# Nanobody mutations against a putative PIN family toxin

The target is a putative toxin-antitoxin system toxin component of the PIN family, from a Solirubrobacterales bacterium.

Target sequence (possibly one domain of the protein): MTLRALCDTNVLVSAFIAGGPPSRVIESSIEGRVELVLADPVLGELERVLNLKLGFEPERVRNITALLINISVAQIGAPTQPVEAITGDLDDDVVLACGVNAGVHVIVSGDRRHMLPVREHSGIRIISPQALLAELLGEQ

Starting nanobody, numbered sequentially like the target: EVKLVESGGGLVQPGGSLRLSCAASGSGANLDLMGWYRQTPGKQRDLVADIDTDGNTRYGDSVKGRFTISRDNTKNTVYLQMNSLKPEDTAVYYCYGQGEFNLEYWGQGTQVTVSS

All structures and effects described here come from computer modelling, so they are plausible predictions that no experiment has checked.

## Round 1: Q98→D

Q98→D in the nanobody's CDR3 is predicted to impair binding. Glutamine hydrogen-bonds to the backbone of target G110, whereas aspartate only grazes G110 and R112. The shorter side chain probably cannot replace that bond, and it forms no salt bridge in return. The starting design remains the baseline.

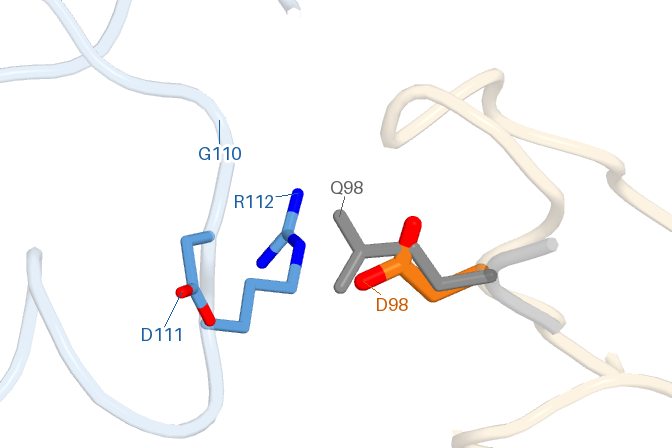
Q98→D beside target G110, D111 and R112, with the old side chain in gray, the new one in orange and the target's residues in blue. Throughout, dashed lines are the polar contacts of just the one model drawn; the text counts only contacts that most of the models share.

## Round 2: N56→D

With N56→D in CDR2, the modelled interaction gets stronger. Both residues make a backbone hydrogen bond to target R113, so the likely benefit is added negative charge near that arginine, although no new salt bridge appears. Nanobody L103 also comes to rest against target S14. This variant becomes the baseline.

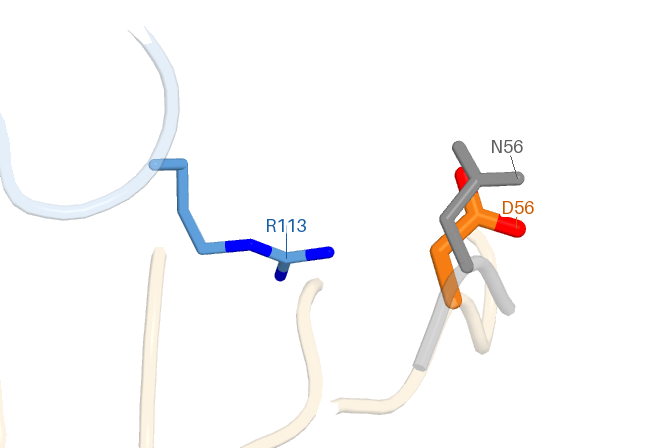
N56→D next to target R113.

## Round 3: R58→L

R58→L in CDR2 leaves predicted binding essentially unchanged. The arginine hydrogen-bonds to the backbone of target R112 and lies against R113, despite their shared positive charge. Leucine only brushes R113. Relief from repulsion may offset the lost contacts. The baseline keeps R58.

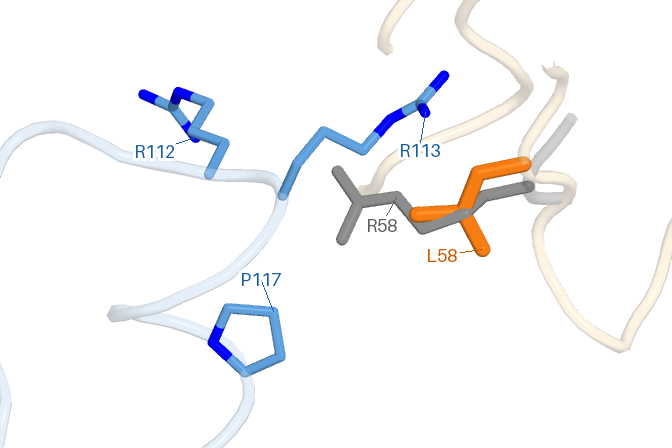
R58→L with target R112, R113 and P117.

## Round 4: Y96→M

The Y96→M variant, altered in CDR3, is a better predicted binder. Methionine gives up tyrosine's hydrogen bond to target R112 but still lies against that residue. Nanobody Y37 and Q98 now press on R112 too, and D56 gains a salt bridge to target R113, while nanobody N102 fits less closely against target N10.

A slimmer, flexible side chain may let its neighbours close in around the arginine. M96 joins the baseline.

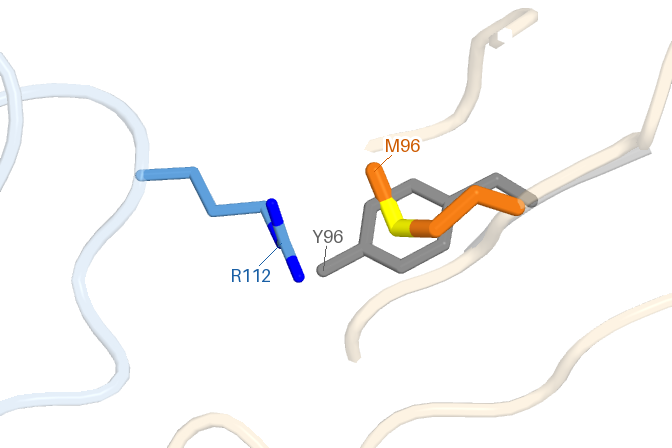
Y96→M at target R112.

## Round 5: R58→S

For R58→S, the predicted effect is negative. Like leucine, serine loses the bond to the target R112 backbone and hardly reaches R113. Small gains at nanobody D52 and N102 do not rescue it. The contacts don't explain why leucine fares better, though its greater bulk may help. R58 stays.

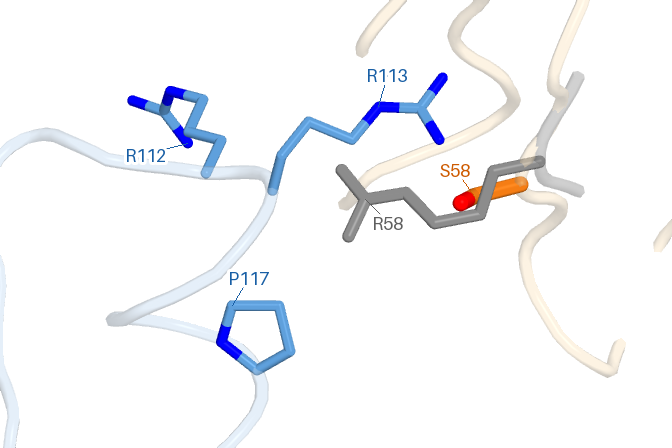
R58→S with target R112, R113 and P117.

## Round 6: G99→A and L103→I

Together, the CDR3 mutations G99→A and L103→I are predicted to improve binding. Leucine rests on target S14, while isoleucine extends that contact to the nonpolar I17 and A18. Nanobody N102 also gains a hydrogen bond to the backbone of target D111.

Position 99 makes no lasting target contact either way, but alanine could stiffen the loop. Neither mutation is tried alone, so the credit cannot be divided. Both enter the baseline.

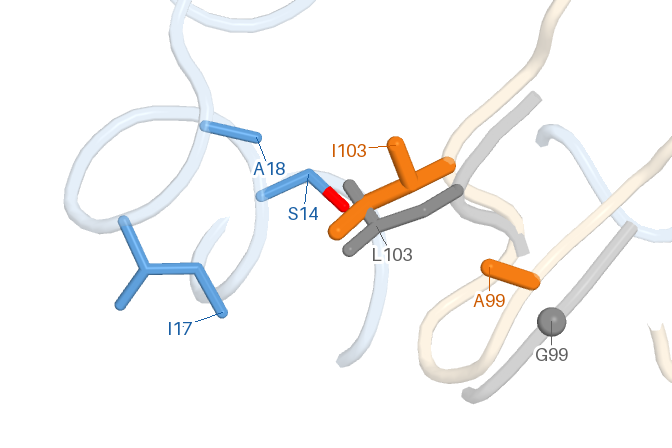
L103→I and G99→A, shown with target S14, I17 and A18.

## Round 7: F101→P

F101→P in CDR3 gives a much poorer predicted binder. Phenylalanine spans target N10, V13, I17, V49, K53 and L54, a largely nonpolar patch. Proline gains a backbone hydrogen bond to S14 but no longer reaches V49, K53 or L54.

Nanobody N102, I103 and E104 also lose contacts, suggesting that proline disturbs the loop as well as underfilling the patch. F101 is retained.

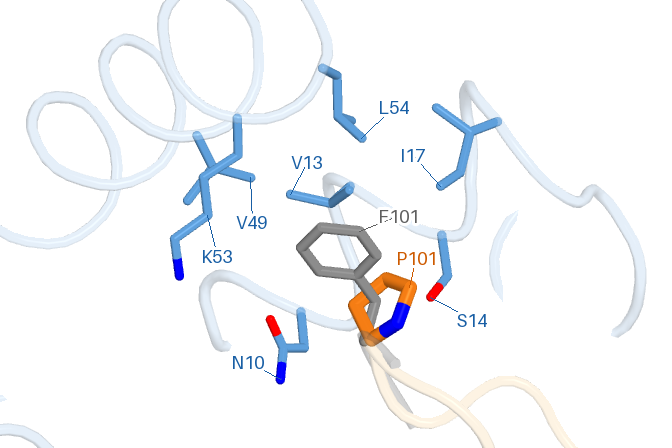
F101→P among target N10, V13, S14, I17, V49, K53 and L54.

## Round 8: M96→D and E100→D

The modelled interaction gets far weaker with M96→D and E100→D in CDR3. D96 trades methionine's snug contact with target R112 for a salt bridge. D100, shorter than glutamate, loses the salt bridge to target K53, and nanobody E104 loses its hydrogen bond to target Q130.

Either mutation could be responsible, but a new charge pair clearly does not guarantee a better prediction. Neither is kept.

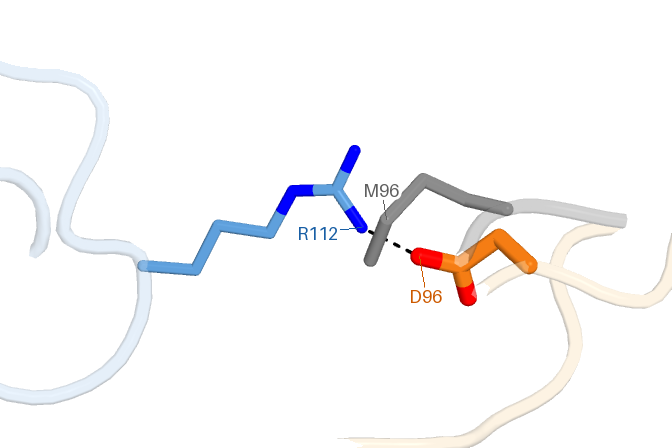
M96→D at target R112.

## Round 9: T57→S

T57→S in CDR2 has no appreciable predicted effect. Both residues only skim target R113, so threonine's extra methyl group seems to contribute little. The baseline keeps T57.

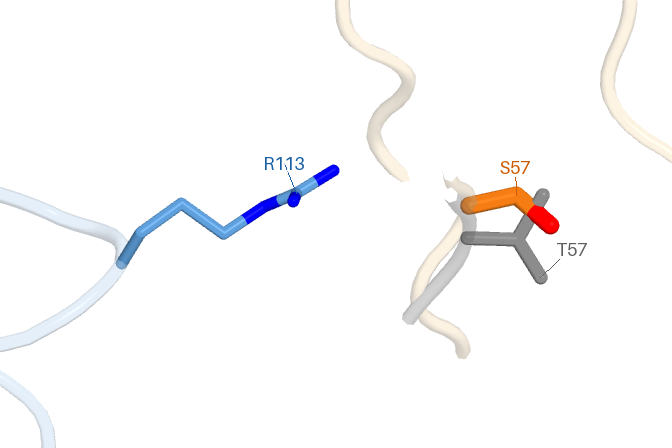
T57→S near target R113.

## Round 10: R58→G and I103→V

Combining R58→G with I103→V is predicted to impair binding. Glycine loses the bond to the target R112 backbone and nearly all contact with R113. Valine keeps target A18 but falls short of S14 and I17. Both mutations remove side-chain bulk from the interface, and either could account for the decline. The baseline stands.

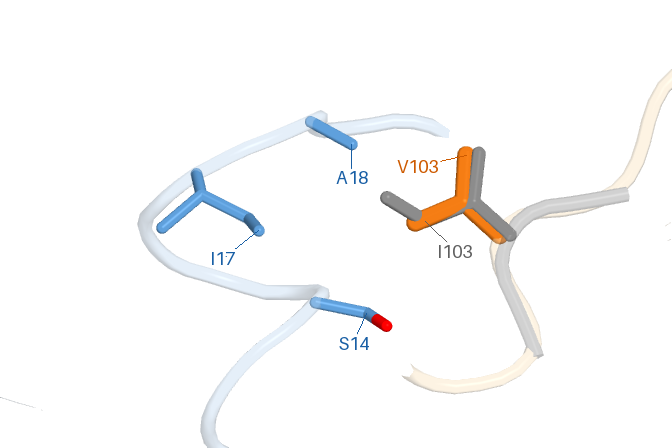
I103→V beside target S14, I17 and A18.

## Round 11: N102→R and I103→F

The predicted effect of N102→R with I103→F is strongly negative. Arginine forms a salt bridge with target D111 but gives up asparagine's hydrogen bonds to N10 and the D111 backbone. Phenylalanine leaves target S14 and I17 and lies over A18, G19 and G20. Nanobody D56 also loses its salt bridge to target R113.

The larger side chains may not fit where the smaller ones sit, though their effects cannot be separated. Both are discarded.

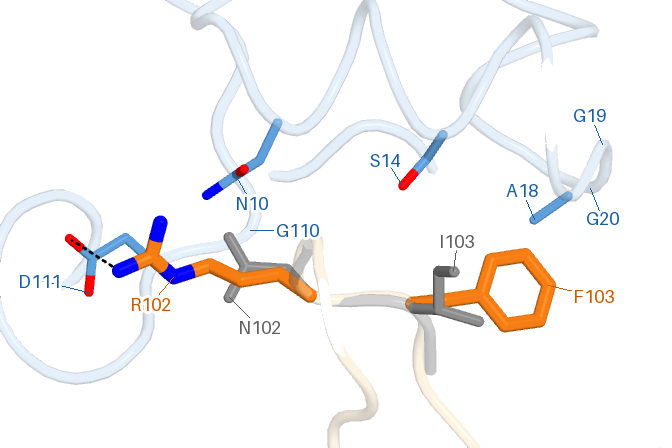
I103→F and N102→R with target N10, S14, A18, G19, G20, G110 and D111.

## Round 12: L33→F

L33→F in CDR1 makes the nanobody a poorer predicted binder. Both side chains lie against target R113, and nanobody D52 and N102 even gain contacts, so the contacts offer no explanation. The ring may simply be an awkward fit. L33 stays.

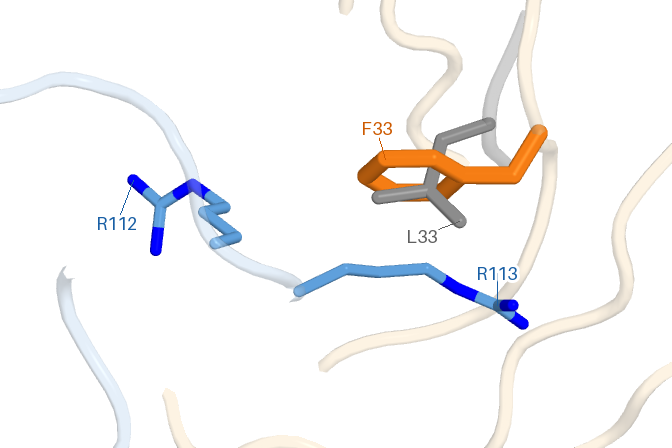
L33→F beside target R112 and R113.

## Round 13: D50→M

D50→M in CDR2 is predicted to impair binding severely. The salt bridge to target R113 disappears, and methionine leans on R112 instead. Nanobody D56 also loses both its salt bridge and its backbone hydrogen bond to R113. This suggests that D50 holds the arginine where other residues can engage it. The baseline keeps D50.

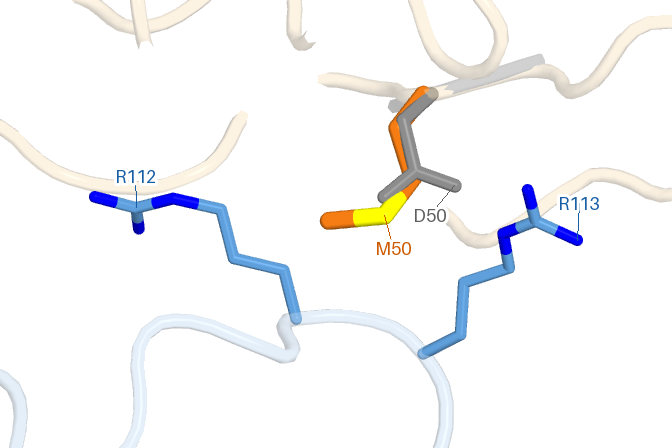
D50→M with target R112 and R113.

## Round 14: D56→F

After D56→F, the modelled interaction is much weaker. The backbone hydrogen bond to target R113 survives, but the salt bridge goes, and nanobody N102 loses its hydrogen bonds to target N10 and D111. Since aspartate also beats asparagine here, a compact, negatively charged side chain appears to suit this position. D56 is retained.

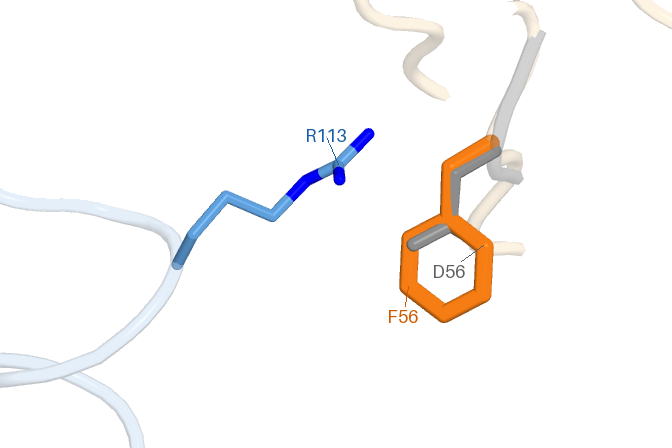
D56→F next to target R113.

## Round 15: E100→W and N102→R

The variant carrying E100→W and N102→R is a far poorer predicted binder. Tryptophan exchanges the salt bridge to target K53 for contact with L54, and nanobody F101 loses touch with K53. R102 again pairs with target D111 at the cost of asparagine's hydrogen bonds.

R102 appears in both this variant and round 11, which makes it suspect, but it is never tested alone. The baseline is unchanged.

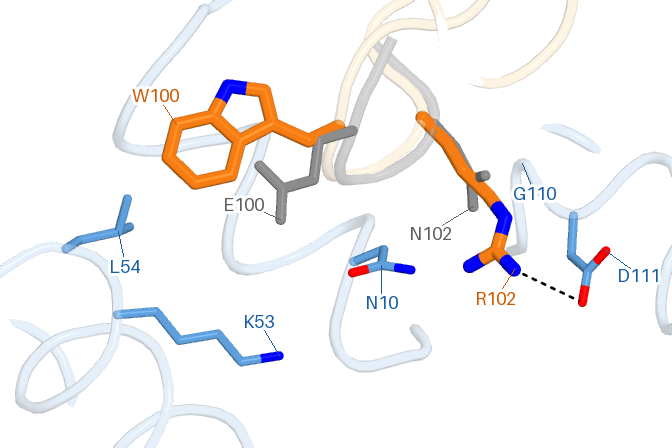
N102→R and E100→W with target N10, K53, L54, G110 and D111.

## Round 16: I51→F and R58→Y

I51→F and R58→Y in CDR2 have a strongly negative predicted effect. In the baseline, I51 only grazes target R113, while R58 engages both R112 and R113. The variant cannot be placed reliably on the target, so its contacts are unknown. Added aromatic bulk might distort this region, but that is conjecture. Neither mutation is kept.

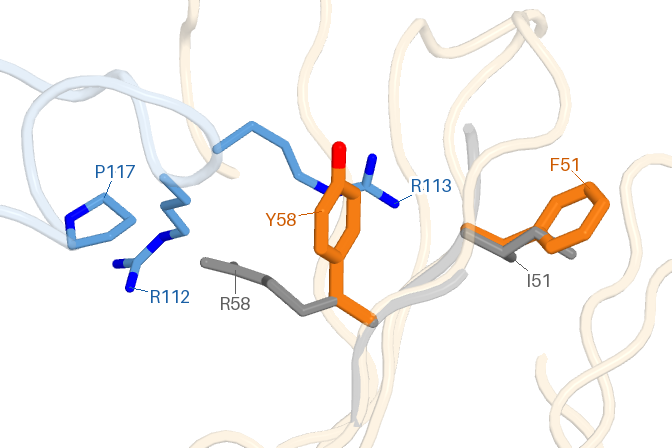
R58→Y and I51→F laid onto the earlier design's pose, with target R112, R113 and P117.

## Round 17: T57→V and F101→R

Predicted binding gets far weaker with T57→V and F101→R. Again, no trustworthy binding arrangement emerges. T57 is peripheral and tolerates serine, whereas F101 covers a largely nonpolar patch that also holds the positive target K53. Arginine there is the likelier culprit, although the pairing leaves this unproven. The baseline stands.

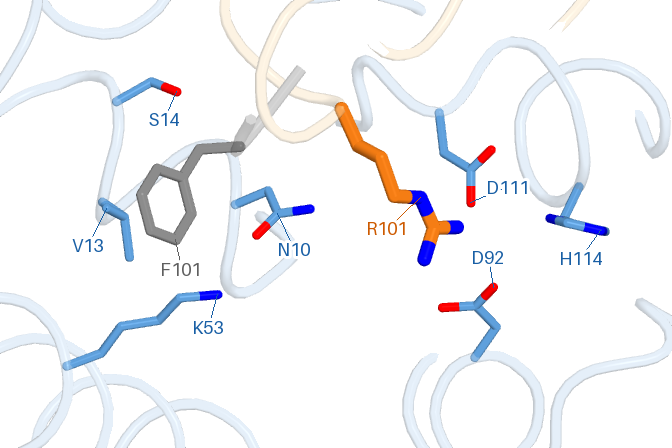
F101→R laid onto the earlier design's pose, with target N10, V13, S14, K53, D92, D111 and H114.

## The best design

The round 6 variant is the best overall, carrying N56→D, Y96→M, G99→A and L103→I. It is a far better predicted binder than the starting nanobody, and its interface is modelled with confidence.

Final sequence: EVKLVESGGGLVQPGGSLRLSCAASGSGANLDLMGWYRQTPGKQRDLVADIDTDGDTRYGDSVKGRFTISRDNTKNTVYLQMNSLKPEDTAVYYCMGQAEFNIEYWGQGTQVTVSS

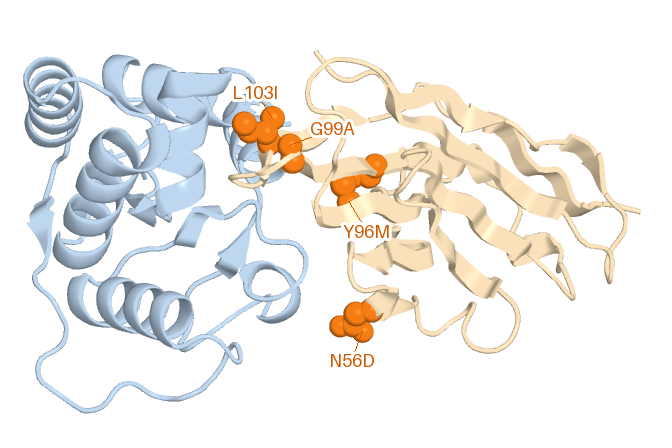
The whole final complex, with the target in pale blue, the nanobody in pale orange and the side chains that differ from the start as orange spheres.

## What this target wants from a binder

Around the target's loop residue R113, the predictions favor negative charge. Nanobody D50, D52 and D56 form salt bridges to it, with L33 alongside. Target R112 is held by nanobody Y37, M96, Q98 and E104, and at position 96 methionine does better than tyrosine. Position 58 accepts arginine or leucine, and position 57 threonine or serine.

On the target's helices, the predictions favor a large nonpolar side chain at nanobody position 101, where phenylalanine covers V13, I17, V49 and L54. I103, introduced together with A99, extends the contact over target S14, I17 and A18. The polar nanobody residues Q98, E100 and N102 supply bonds to target G110, K53, N10 and D111, and every variant that replaces one of them fares worse.

The predictions argue against removing the acids at nanobody positions 50 and 56, shortening Q98, putting a very small residue at 58, enlarging L33 to phenylalanine or replacing F101. They also discourage trading close fit or hydrogen bonds for a new salt bridge, although that evidence comes only from paired mutations.